Mutating an antibody Fv against a Methylobacterium HotDog ACOT-type domain-containing protein

The target, a HotDog ACOT-type domain-containing protein from Methylobacterium (possibly one domain of it): MSQMDLAGGTFVAQRAQGRVVTVSIDAMRFLRPISVGDEVSCYCTLHEEGETSLAVKVEIWVRERSGRNPEKVTEGVLTSVALDDDGKPRSLRGINQS

The starting Fv, with chains H: and L: each numbered sequentially (target residues take no prefix): VH: EVQLVESGGGLVQPGGSLRLSCAASGFTDNYGTDHWVRQAPGKGLEWVGLIYPLVNTPIYDPKFQDRATISADNSKNTAYLQMNSLRAEDTAVYYCARHGSFPNHYWGQGTLVTVSS VL: DIQMTQSPSSLSASVGDRVTITCRASRDIDGFLNWYQQKPGKAPKVLIYYADVLYEGVPSRFSGSGSGTDYTLTISSLQPEDFATYYCLQHYKHLRTFGQGTKVEIK

Backbone model:
């Protein structure tokens, strides 16, 4: 959970070019546990961009110490809202990033 | 321990308004989405809208956009639905539900609104 | 707007039967679909979220499958407590749409 929140938050903050807050965590699928010593990778893809919100699909992949190929172990969707300096929802319209 | 309780239902005349409350208790985090869903007698479920309570940001089904207002008061852990210009077809049981705060998928018991002369 | 077509609208079945209910979306919803059970006079309860993830405490005789536009709820061996109305809900984007419901009745 905390790895997904951190990875998703970083992705969203860069896309929004500013302050964001996570408002929802949904669509969680836990495929298998993560073991001590596993190499962990987080992949984020944009699912939806609304007027003030971004929904990001986050995937957690691991490669076991003895394994060659990584495999997906967790996925979910984090929804964040962009904020202005006063902590109110901020429009993402006009953000010139991909 | 987790509970959602709707209130504010009752008899309303056509052209009137309703203001419903959804009080939440027992939740351990602020992530999630509060939904309003209604069900006319003998009919299916109909989504009205949602709110992200943390930022007090609502989203509506377009057919309710011009007469519904969803809001939240985080100090009371309560979401609200206000609907104006009520008609007979707005007679329904109104539910609140919390989705999207893993693993939370909870529903209240519903509150009946009857729109009749 | 994403439309959901749920079928059948009703069915009759006996205890022990395998029951299949389908929902079709008007566009690809990428597995963002939940299944709910509702008994008369009660609020709905979630059975399955994200197309195929069983909610905690739901019996394993319930399963979900599907992708793209077509999704299925299966009850492998119907029990007396499963006679209810079932709804799908798409949540692909910010808007939500319920299917019309499927009433499962005792034969």
């Amino acid at each position: 959970m905390s790895q997904m929140d951190l990875a998703g938050g970083t992705f969203v903050a860069q896309r929004a070019q500013g302050r964001v807050v996570t408002v929802s965590i949904d669509a969680m699928r836990f495929l298998r546990p993560i073991s001590v010593g596993d190499e962990v990778s987080c992949y984020c893809t944009l699912h939806e961009e609304g007027e003030t919100s971004l929904a990001v699909k986050v995937e957690i992949w691991v490669r076991e110490r003895s394994g060659r190929n990584p495999e997906k172990v967790t996925e979910g969707v984090l929804t964040s809202v962009a904020l202005d300096d006063d902590g109110k929802p901020r429009s993402l319209r006009g953000i010139n990033q991909s | 321990e987790v509970q959602l309780v709707e209130s504010g239902g009752g008899l309303v005349q056509p052209g009137g308004s309703l203001r419903l409350s959804c009080a939440a208790s027992g939740f351990t985090d602020n992530y999630g989405t509060d939904h309003w869903v209604r069900q006319a007698p003998g009919k299916g479920l109909e989504w009205v809208g949602l709110i992200y309570p943390l930022v007090n940001t609502p989203i509506y089904d377009p057919k309710f956009q011009d007469r519904a207002t969803i809001s939240a008061d985080n100090s009371k852990n309560t979401a609200y639905l206000q609907m104006n210009s009520l008609r007979a077809e707005d007679t329904a049981v109104y539910y609140c539900a919390r989705h999207g705060s893993f693993p939370n998928h909870y529903w209240g018991q519903g509150t009946l609104v009857t729109v009749s002369s | 707007d994403i439309q959901m077509t749920q079928s059948p609208s009703s069915l009759s079945a006996s205890v022990g039967d395998r029951v299949t209910i389908t929902c079709r979306a008007s566009r690809d919803i990428d597995g963002f679909l939940n299944w709910y059970q509702q008994k008369p006079g009660k609020a709905p309860k979630v059975l399955i979220y994200y197309a195929d993830v069983l909610y905690e405490g739901v019996p394993s005789r319930f399963s979900g499958s599907g992708s793209g536009t077509d999704y299925t709820l299966t009850i492998s061996s119907l029990q007396p407590e499963d006679f209810a109305t079932y709804y799908c809900l798409q949540h692909y984007k910010h808007l939500r749409t319920f299917g019309q419901g499927t009433k499962v009745e005792i034969k």

Nothing here was measured: the structures are computed, and every effect on binding is a judgment drawn from a predicted interface.

The first variant, with phenylalanine in place of H:Tyr31 and leucine in place of H:Thr57, was predicted to bind better than the starting design. In CDR-H1, the phenylalanine kept the tyrosine's contacts with the Thr22, Val23 and Ile25 strand and added Ser24. In CDR-H2, threonine had only grazed Thr52 and Pro89, whereas leucine rested on Val81. Both mutations removed a hydroxyl near nonpolar surface, so either might have helped. This variant became the template.

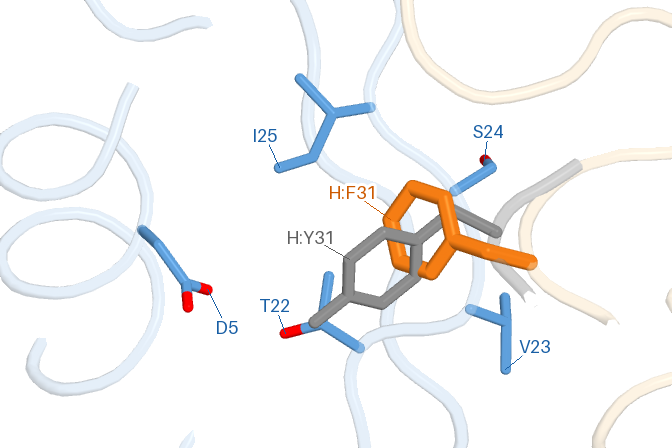
Phenylalanine in place of H:Tyr31 near Thr22, Val23, Ser24 and Ile25, with the old side chain gray, the new one orange and target residues blue. Only one of the repeated predictions is pictured each time, with dashes for its possible hydrogen bonds; the text goes by what most predictions agree on, which may be fewer bonds.

Arginine in place of L:His91 scored about level with the template. This CDR-L3 position went from no stable contact to a salt bridge with Asp26. The cost of stripping water from both charges may have offset the gain, and the mutation was not kept.

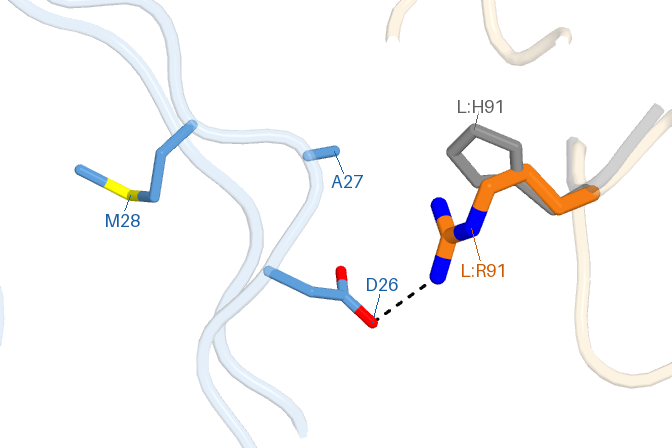
Arginine in place of L:His91, with Asp26, Ala27 and Met28.

Threonine in place of H:Val55 with phenylalanine in place of L:Tyr50 was predicted to bind far worse. The valine (CDR-H2) had lain against Val23 and Val81, while the tyrosine (CDR-L2) had contacted Arg29 and Glu75 and made a backbone hydrogen bond to Arg29. The variant could not be placed reliably on the target. Adding a hydroxyl at a hydrophobic contact, or removing one near charged residues, could each have been responsible.

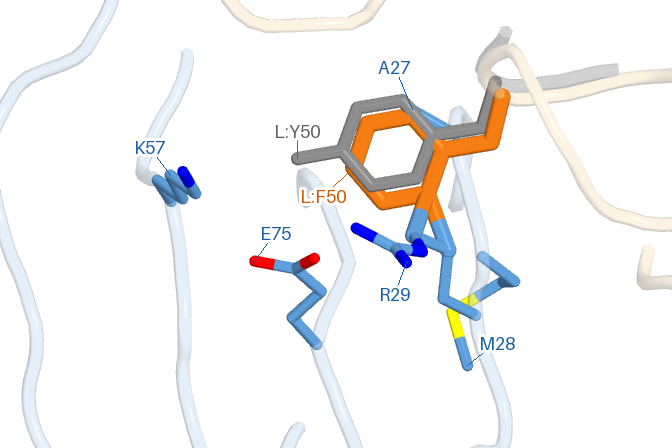
Phenylalanine in place of L:Tyr50, with Ala27, Met28, Arg29, Lys57 and Glu75.

Proline in place of L:Phe32, in CDR-L1, had a negative predicted effect. The phenylalanine had reached His47 and Val77, but proline touched only Ala27, as L:His91 now did too. Backbone hydrogen bonds from L:Tyr50 to Arg29 and from L:Tyr92 to His47 disappeared. Proline was probably too short to cover Val77, and its rigid backbone may have disturbed the loop.

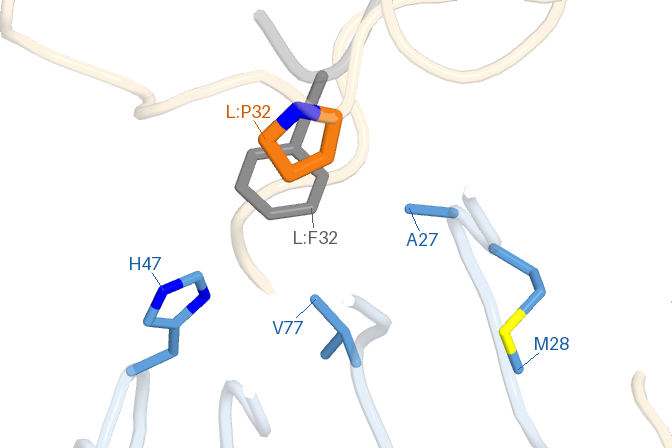
Proline in place of L:Phe32, with Ala27, Met28, His47 and Val77.

A variant with alanine in place of H:Phe31 and glutamine in place of H:Val55 scored far below the template and had no dependable binding mode. Alanine could hardly have replaced a ring lying along Thr22 to Ile25, and glutamine brought a polar amide to the Val23 and Val81 contact. Either could have caused the drop.

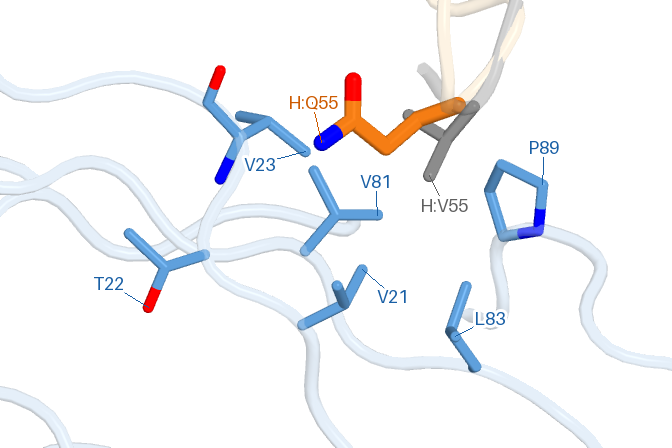
Glutamine in place of H:Val55 near Val23, Val81 and Pro89, with the variant laid onto the earlier design's pose.

Glutamine in place of H:Gly100 was predicted to be tolerated, with no real gain. This CDR-H3 glycine had only brushed Ile25 and the glutamine found no lasting partner, so little was at stake. The template stayed as it was.

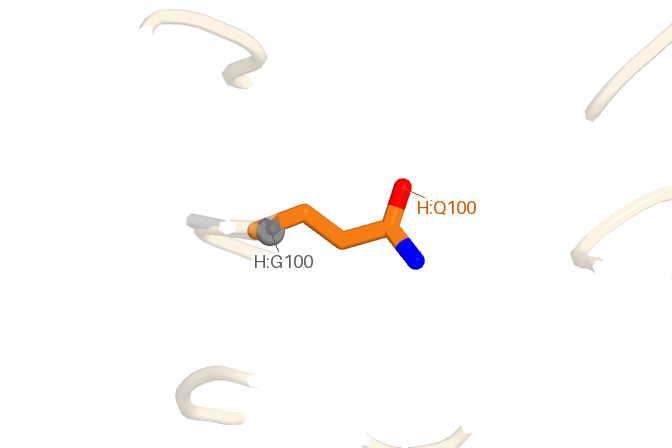
Glutamine in place of H:Gly100, with no target residue close enough to draw.

Tyrosine in place of each of H:Phe31, H:Val55 and L:Asp30, plus serine in place of L:Asp52, was expected to reduce affinity severely. No trustworthy complex emerged. The mutations removed two salt bridges, L:Asp30 to Lys57 and L:Asp52 to Arg29, and put a bulky ring where valine had fitted against Val23 and Val81. Tyrosine at H:31 had been compatible with the starting complex, making it the least likely main cause.

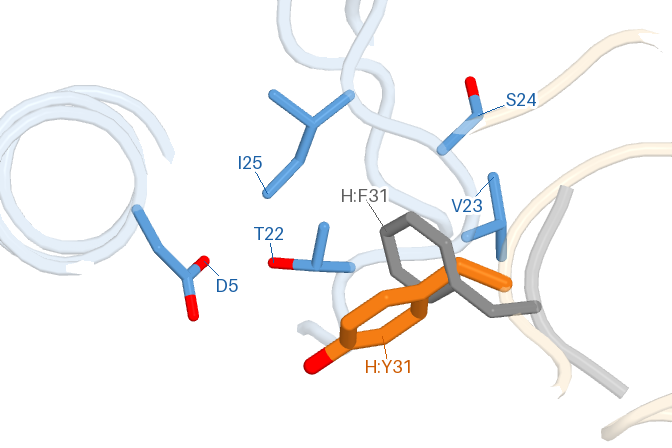
Tyrosine in place of H:Phe31, with Thr22, Val23, Ser24 and Ile25.

Leucine in place of L:Phe32 was predicted to be advantageous. It kept the Val77 contact and gave up His47, which L:Asp30 now touched and hydrogen bonded, while H:Phe102 gained a contact with Ile25. The backbone bond from L:Tyr92 to His47 was lost, as with proline, so that bond seemed dispensable. Unlike proline, leucine still reached Val77, and it may have left its neighbors more room than phenylalanine did. This variant became the template.

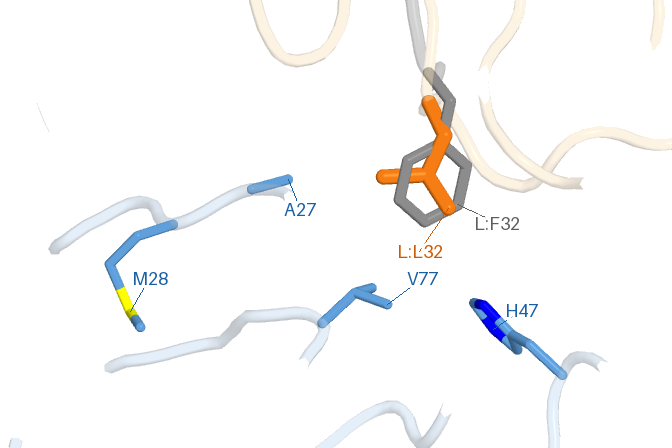
Leucine in place of L:Phe32, with Ala27, Met28, His47 and Val77.

On the new template, glutamine in place of H:Gly100 again made no appreciable predicted difference. Neither residue held a contact with the target. Elsewhere, L:Val53 gained a contact with Arg29 and L:Asp30 lost some of its contact with Lys57. The mutation was not adopted here.

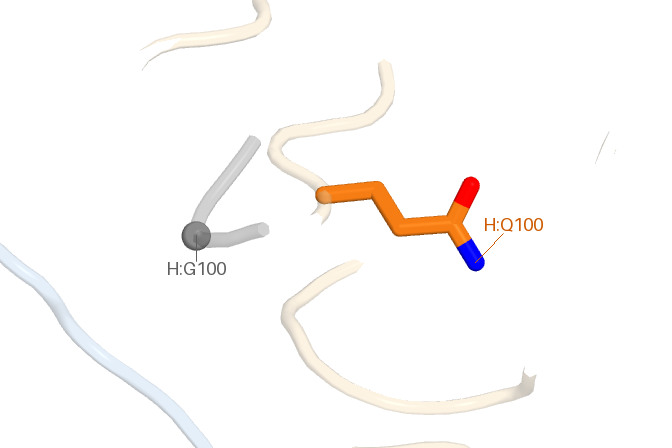
Glutamine in place of H:Gly100, with the old binder laid onto the new pose and no target residue close enough to draw.

The predicted effect of serine in place of L:Gly31 was neutral. Glycine at this CDR-L1 position had no regular partner, and serine just skimmed Arg29, apparently too lightly to matter. The template was unchanged.

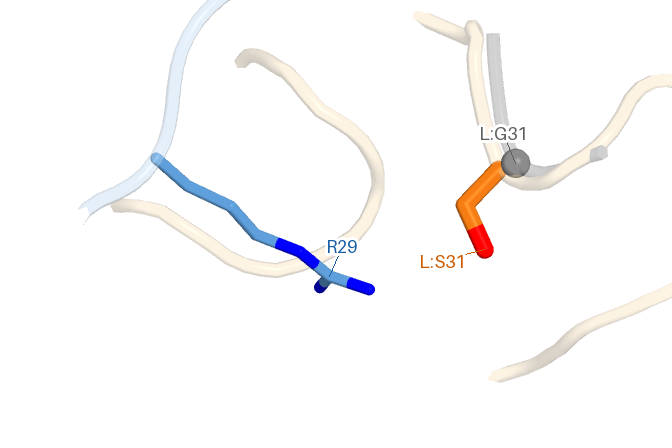
Serine in place of L:Gly31, with Arg29.

The next variant had glutamate in place of H:Thr33, tyrosine in place of H:Val55, methionine in place of H:Ser101 and lysine in place of L:Tyr92, and was predicted to be highly damaging. Its position on the target was uncertain. H:Thr33 had only grazed Ser24 and H:Ser101 had no stable contact, but H:Val55 had nestled among Val23, Val81 and Pro89, and L:Tyr92 had leaned on His47. Losing those last two fits was a plausible cause, though no mutation was isolated.

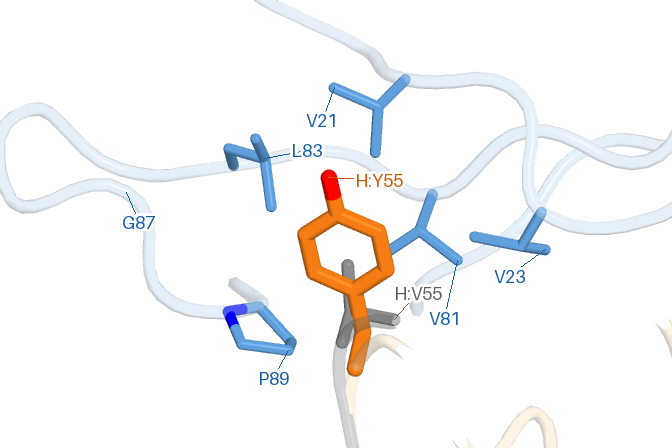
Tyrosine in place of H:Val55, with Val21, Val23, Val81, Leu83 and Pro89.

Alanine in place of H:Gly32, serine in place of H:Leu57, asparagine in place of L:Asp30 and aspartate in place of L:His94 together scored below the template, and the binder shifted. Alanine preserved the backbone hydrogen bond with Val23, but serine lost Val81 and scarcely reached Pro89. Asparagine bonded to the His47 backbone and lacked the Lys57 salt bridge. Aspartate in CDR-L3 exchanged histidine's hydrogen bonds to Glu48 and Ser53 for contacts with Gly50 and the Glu51 backbone, perhaps repelled by Glu48. H:Phe102 also lost Ile25 and Met28, and new hydrogen bonds from H:Thr33 to Ser24 and H:Asn104 to Asp26 evidently did not compensate.

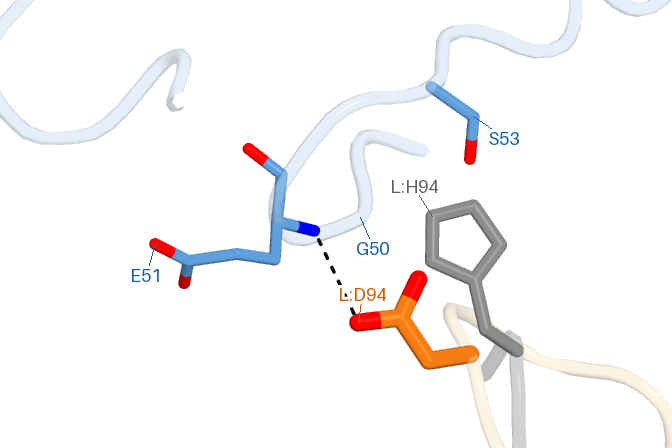
Aspartate in place of L:His94 near Gly50, Glu51 and Ser53, with the old binder laid onto the new pose.

With proline in place of H:Leu57 and aspartate in place of H:Ser101, predicted binding was much worse, and no credible placement was found. The leucine had covered Val81 and Pro89, while the CDR-H3 serine had no lasting contact. Proline might have distorted CDR-H2, or the added charge might have been unwelcome on a surface that included Asp26.

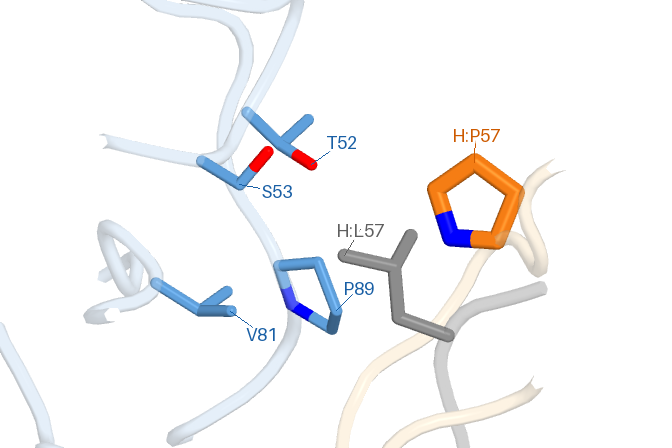
Proline in place of H:Leu57 near Thr52, Val81 and Pro89, with the variant laid onto the earlier design's pose.

Methionine in place of L:Tyr49, a framework residue, had a strongly negative predicted effect. The tyrosine had made only glancing contact with Met28 and methionine made none that lasted, which did not explain so large a drop. However, L:Tyr50 lost Met28 and Glu75 and bonded to Asp26, L:Leu32 picked up Ala27, and H:Phe102 lost Ile25. The ring may have been propping up its neighbors.

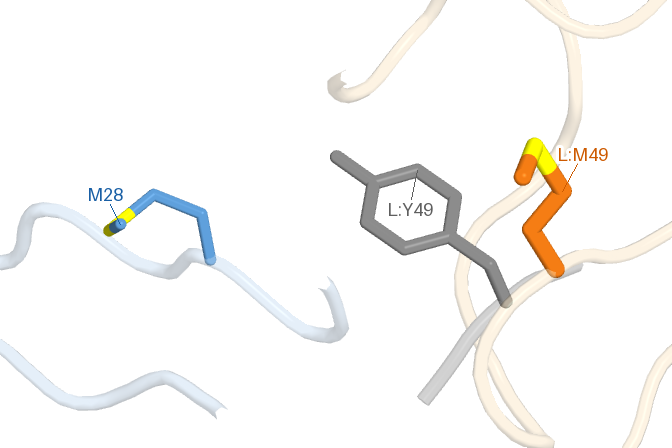
Methionine in place of L:Tyr49, with Met28.

Asparagine in place of H:His99, glutamine in place of H:Gly100, arginine in place of L:Lys93 and lysine in place of L:His94 were together expected to enhance affinity. Neither new CDR-H3 residue held a contact, and the histidine there had only brushed Asp26. In CDR-L3, arginine kept the Glu48 contact and added a hydrogen bond to the His47 backbone. Lysine retained the hydrogen bonds to Glu48 and Ser53 and added a salt bridge with Glu48. The light-chain pair looked the likelier source of the gain, but was not tested separately. All four mutations entered the template.

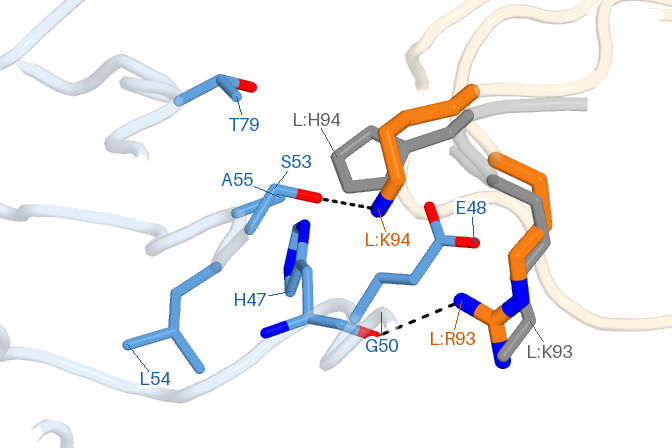
Lysine in place of L:His94 and arginine in place of L:Lys93, with His47, Glu48 and Ser53.

Threonine in place of H:Phe102, serine in place of L:Tyr50, phenylalanine in place of L:Tyr92 and histidine in place of L:Arg96 gave a variant predicted to bind worse. Threonine lost the CDR-H3 ring's contacts with Ile25, Ala27 and Met28. Serine kept Arg29 but lost Ala27, Met28 and Glu75. Phenylalanine still met His47, and histidine gave up only a faint touch on Asp26. Removing two rings from the same strand probably outweighed new contacts with Pro89 and a hydrogen bond from L:His91 to Asp26.

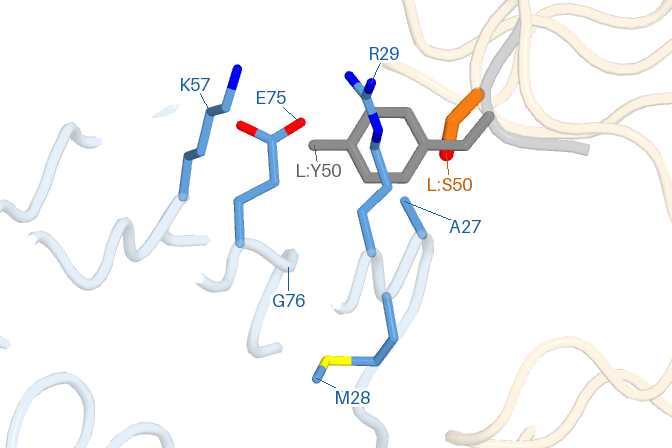
Serine in place of L:Tyr50, with Ala27, Met28, Arg29 and Glu75.

Aspartate in place of H:Gly32 scored about the same as the template and was not kept. The glycine's backbone hydrogen bond with Val23 gave way to a marginal contact. The contacts did not explain why this cost so little.

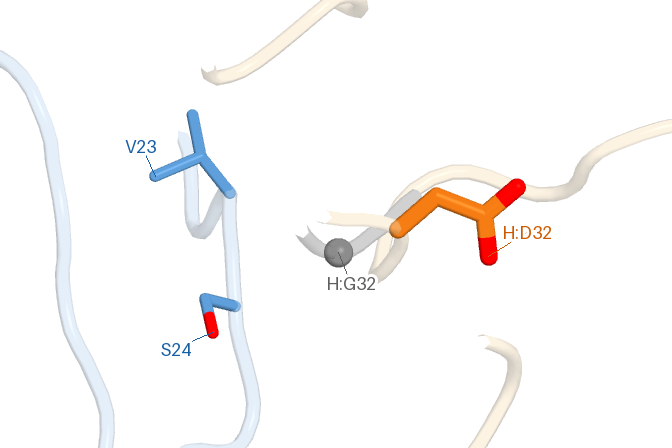
Aspartate in place of H:Gly32, with Val23 and Ser24.

Arginine in place of L:Tyr50 was predicted to be damaging. It formed a salt bridge with Glu75 and a hydrogen bond to the Ala27 backbone, but lost Met28 and brought its positive charge close to Arg29. H:Phe102 also lost Ile25 and Ala27, and L:Leu32 lost Val77. Repulsion and poorer hydrophobic contact probably outweighed the new bonds, so tyrosine stayed.

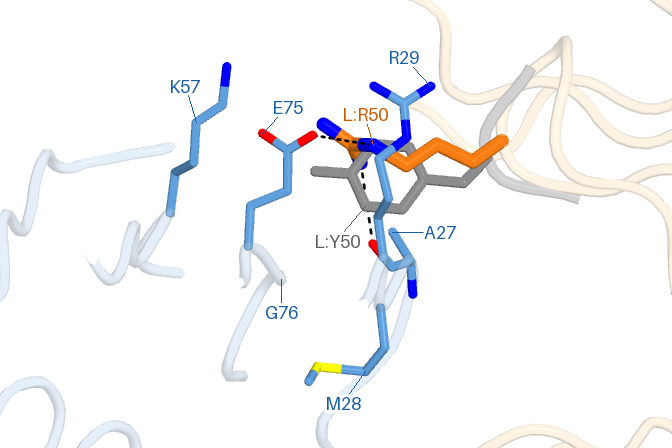
Arginine in place of L:Tyr50, with Ala27, Met28, Arg29 and Glu75.

The best design overall carried H:Phe31, H:Leu57, H:Asn99, H:Gln100, L:Leu32, L:Arg93 and L:Lys94. It was predicted to bind far better than the starting design, with moderate confidence in the modelled interface.

Its sequence: VH: EVQLVESGGGLVQPGGSLRLSCAASGFTDNFGTDHWVRQAPGKGLEWVGLIYPLVNLPIYDPKFQDRATISADNSKNTAYLQMNSLRAEDTAVYYCARNQSFPNHYWGQGTLVTVSS VL: DIQMTQSPSSLSASVGDRVTITCRASRDIDGLLNWYQQKPGKAPKVLIYYADVLYEGVPSRFSGSGSGTDYTLTISSLQPEDFATYYCLQHYRKLRTFGQGTKVEIK

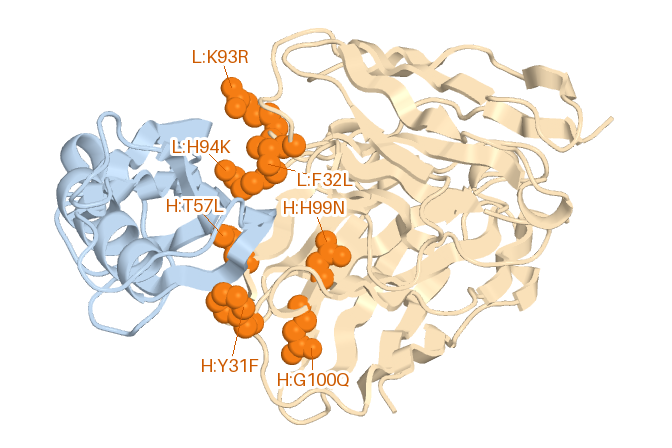
The whole final complex, with the target pale blue, the binder pale orange and side chains that differ from the start as orange spheres.

For this target, the predictions favored hydrophobic cover along the strands: phenylalanine at H:31 over Thr22 to Ile25, H:Tyr52 and H:Leu54 on Val23, and compact nonpolar H:Val55 and H:Leu57 at Val81. The rings of H:Phe102 and L:Tyr50 shared Ala27 and Met28, with L:Tyr49 apparently supporting them. At L:32, leucine suited Val77 better than phenylalanine or proline. Around this core, the favored design matched charges, with L:Asp30 facing Lys57, L:Asp52 facing Arg29, and basic L:Arg93 and L:Lys94 at Glu48, beside a ring at L:92 on His47.

The predictions argued against replacing L:Tyr49 or L:Tyr50, and against a positive charge beside Arg29. Polar or bulky residues at H:55, serine or proline at H:57 and an acid at L:94 also appeared only in poorer variants, though always with other mutations. The single mutations at L:31, L:91, H:32 and H:100 changed little, and an added salt bridge was not by itself enough to improve predicted binding.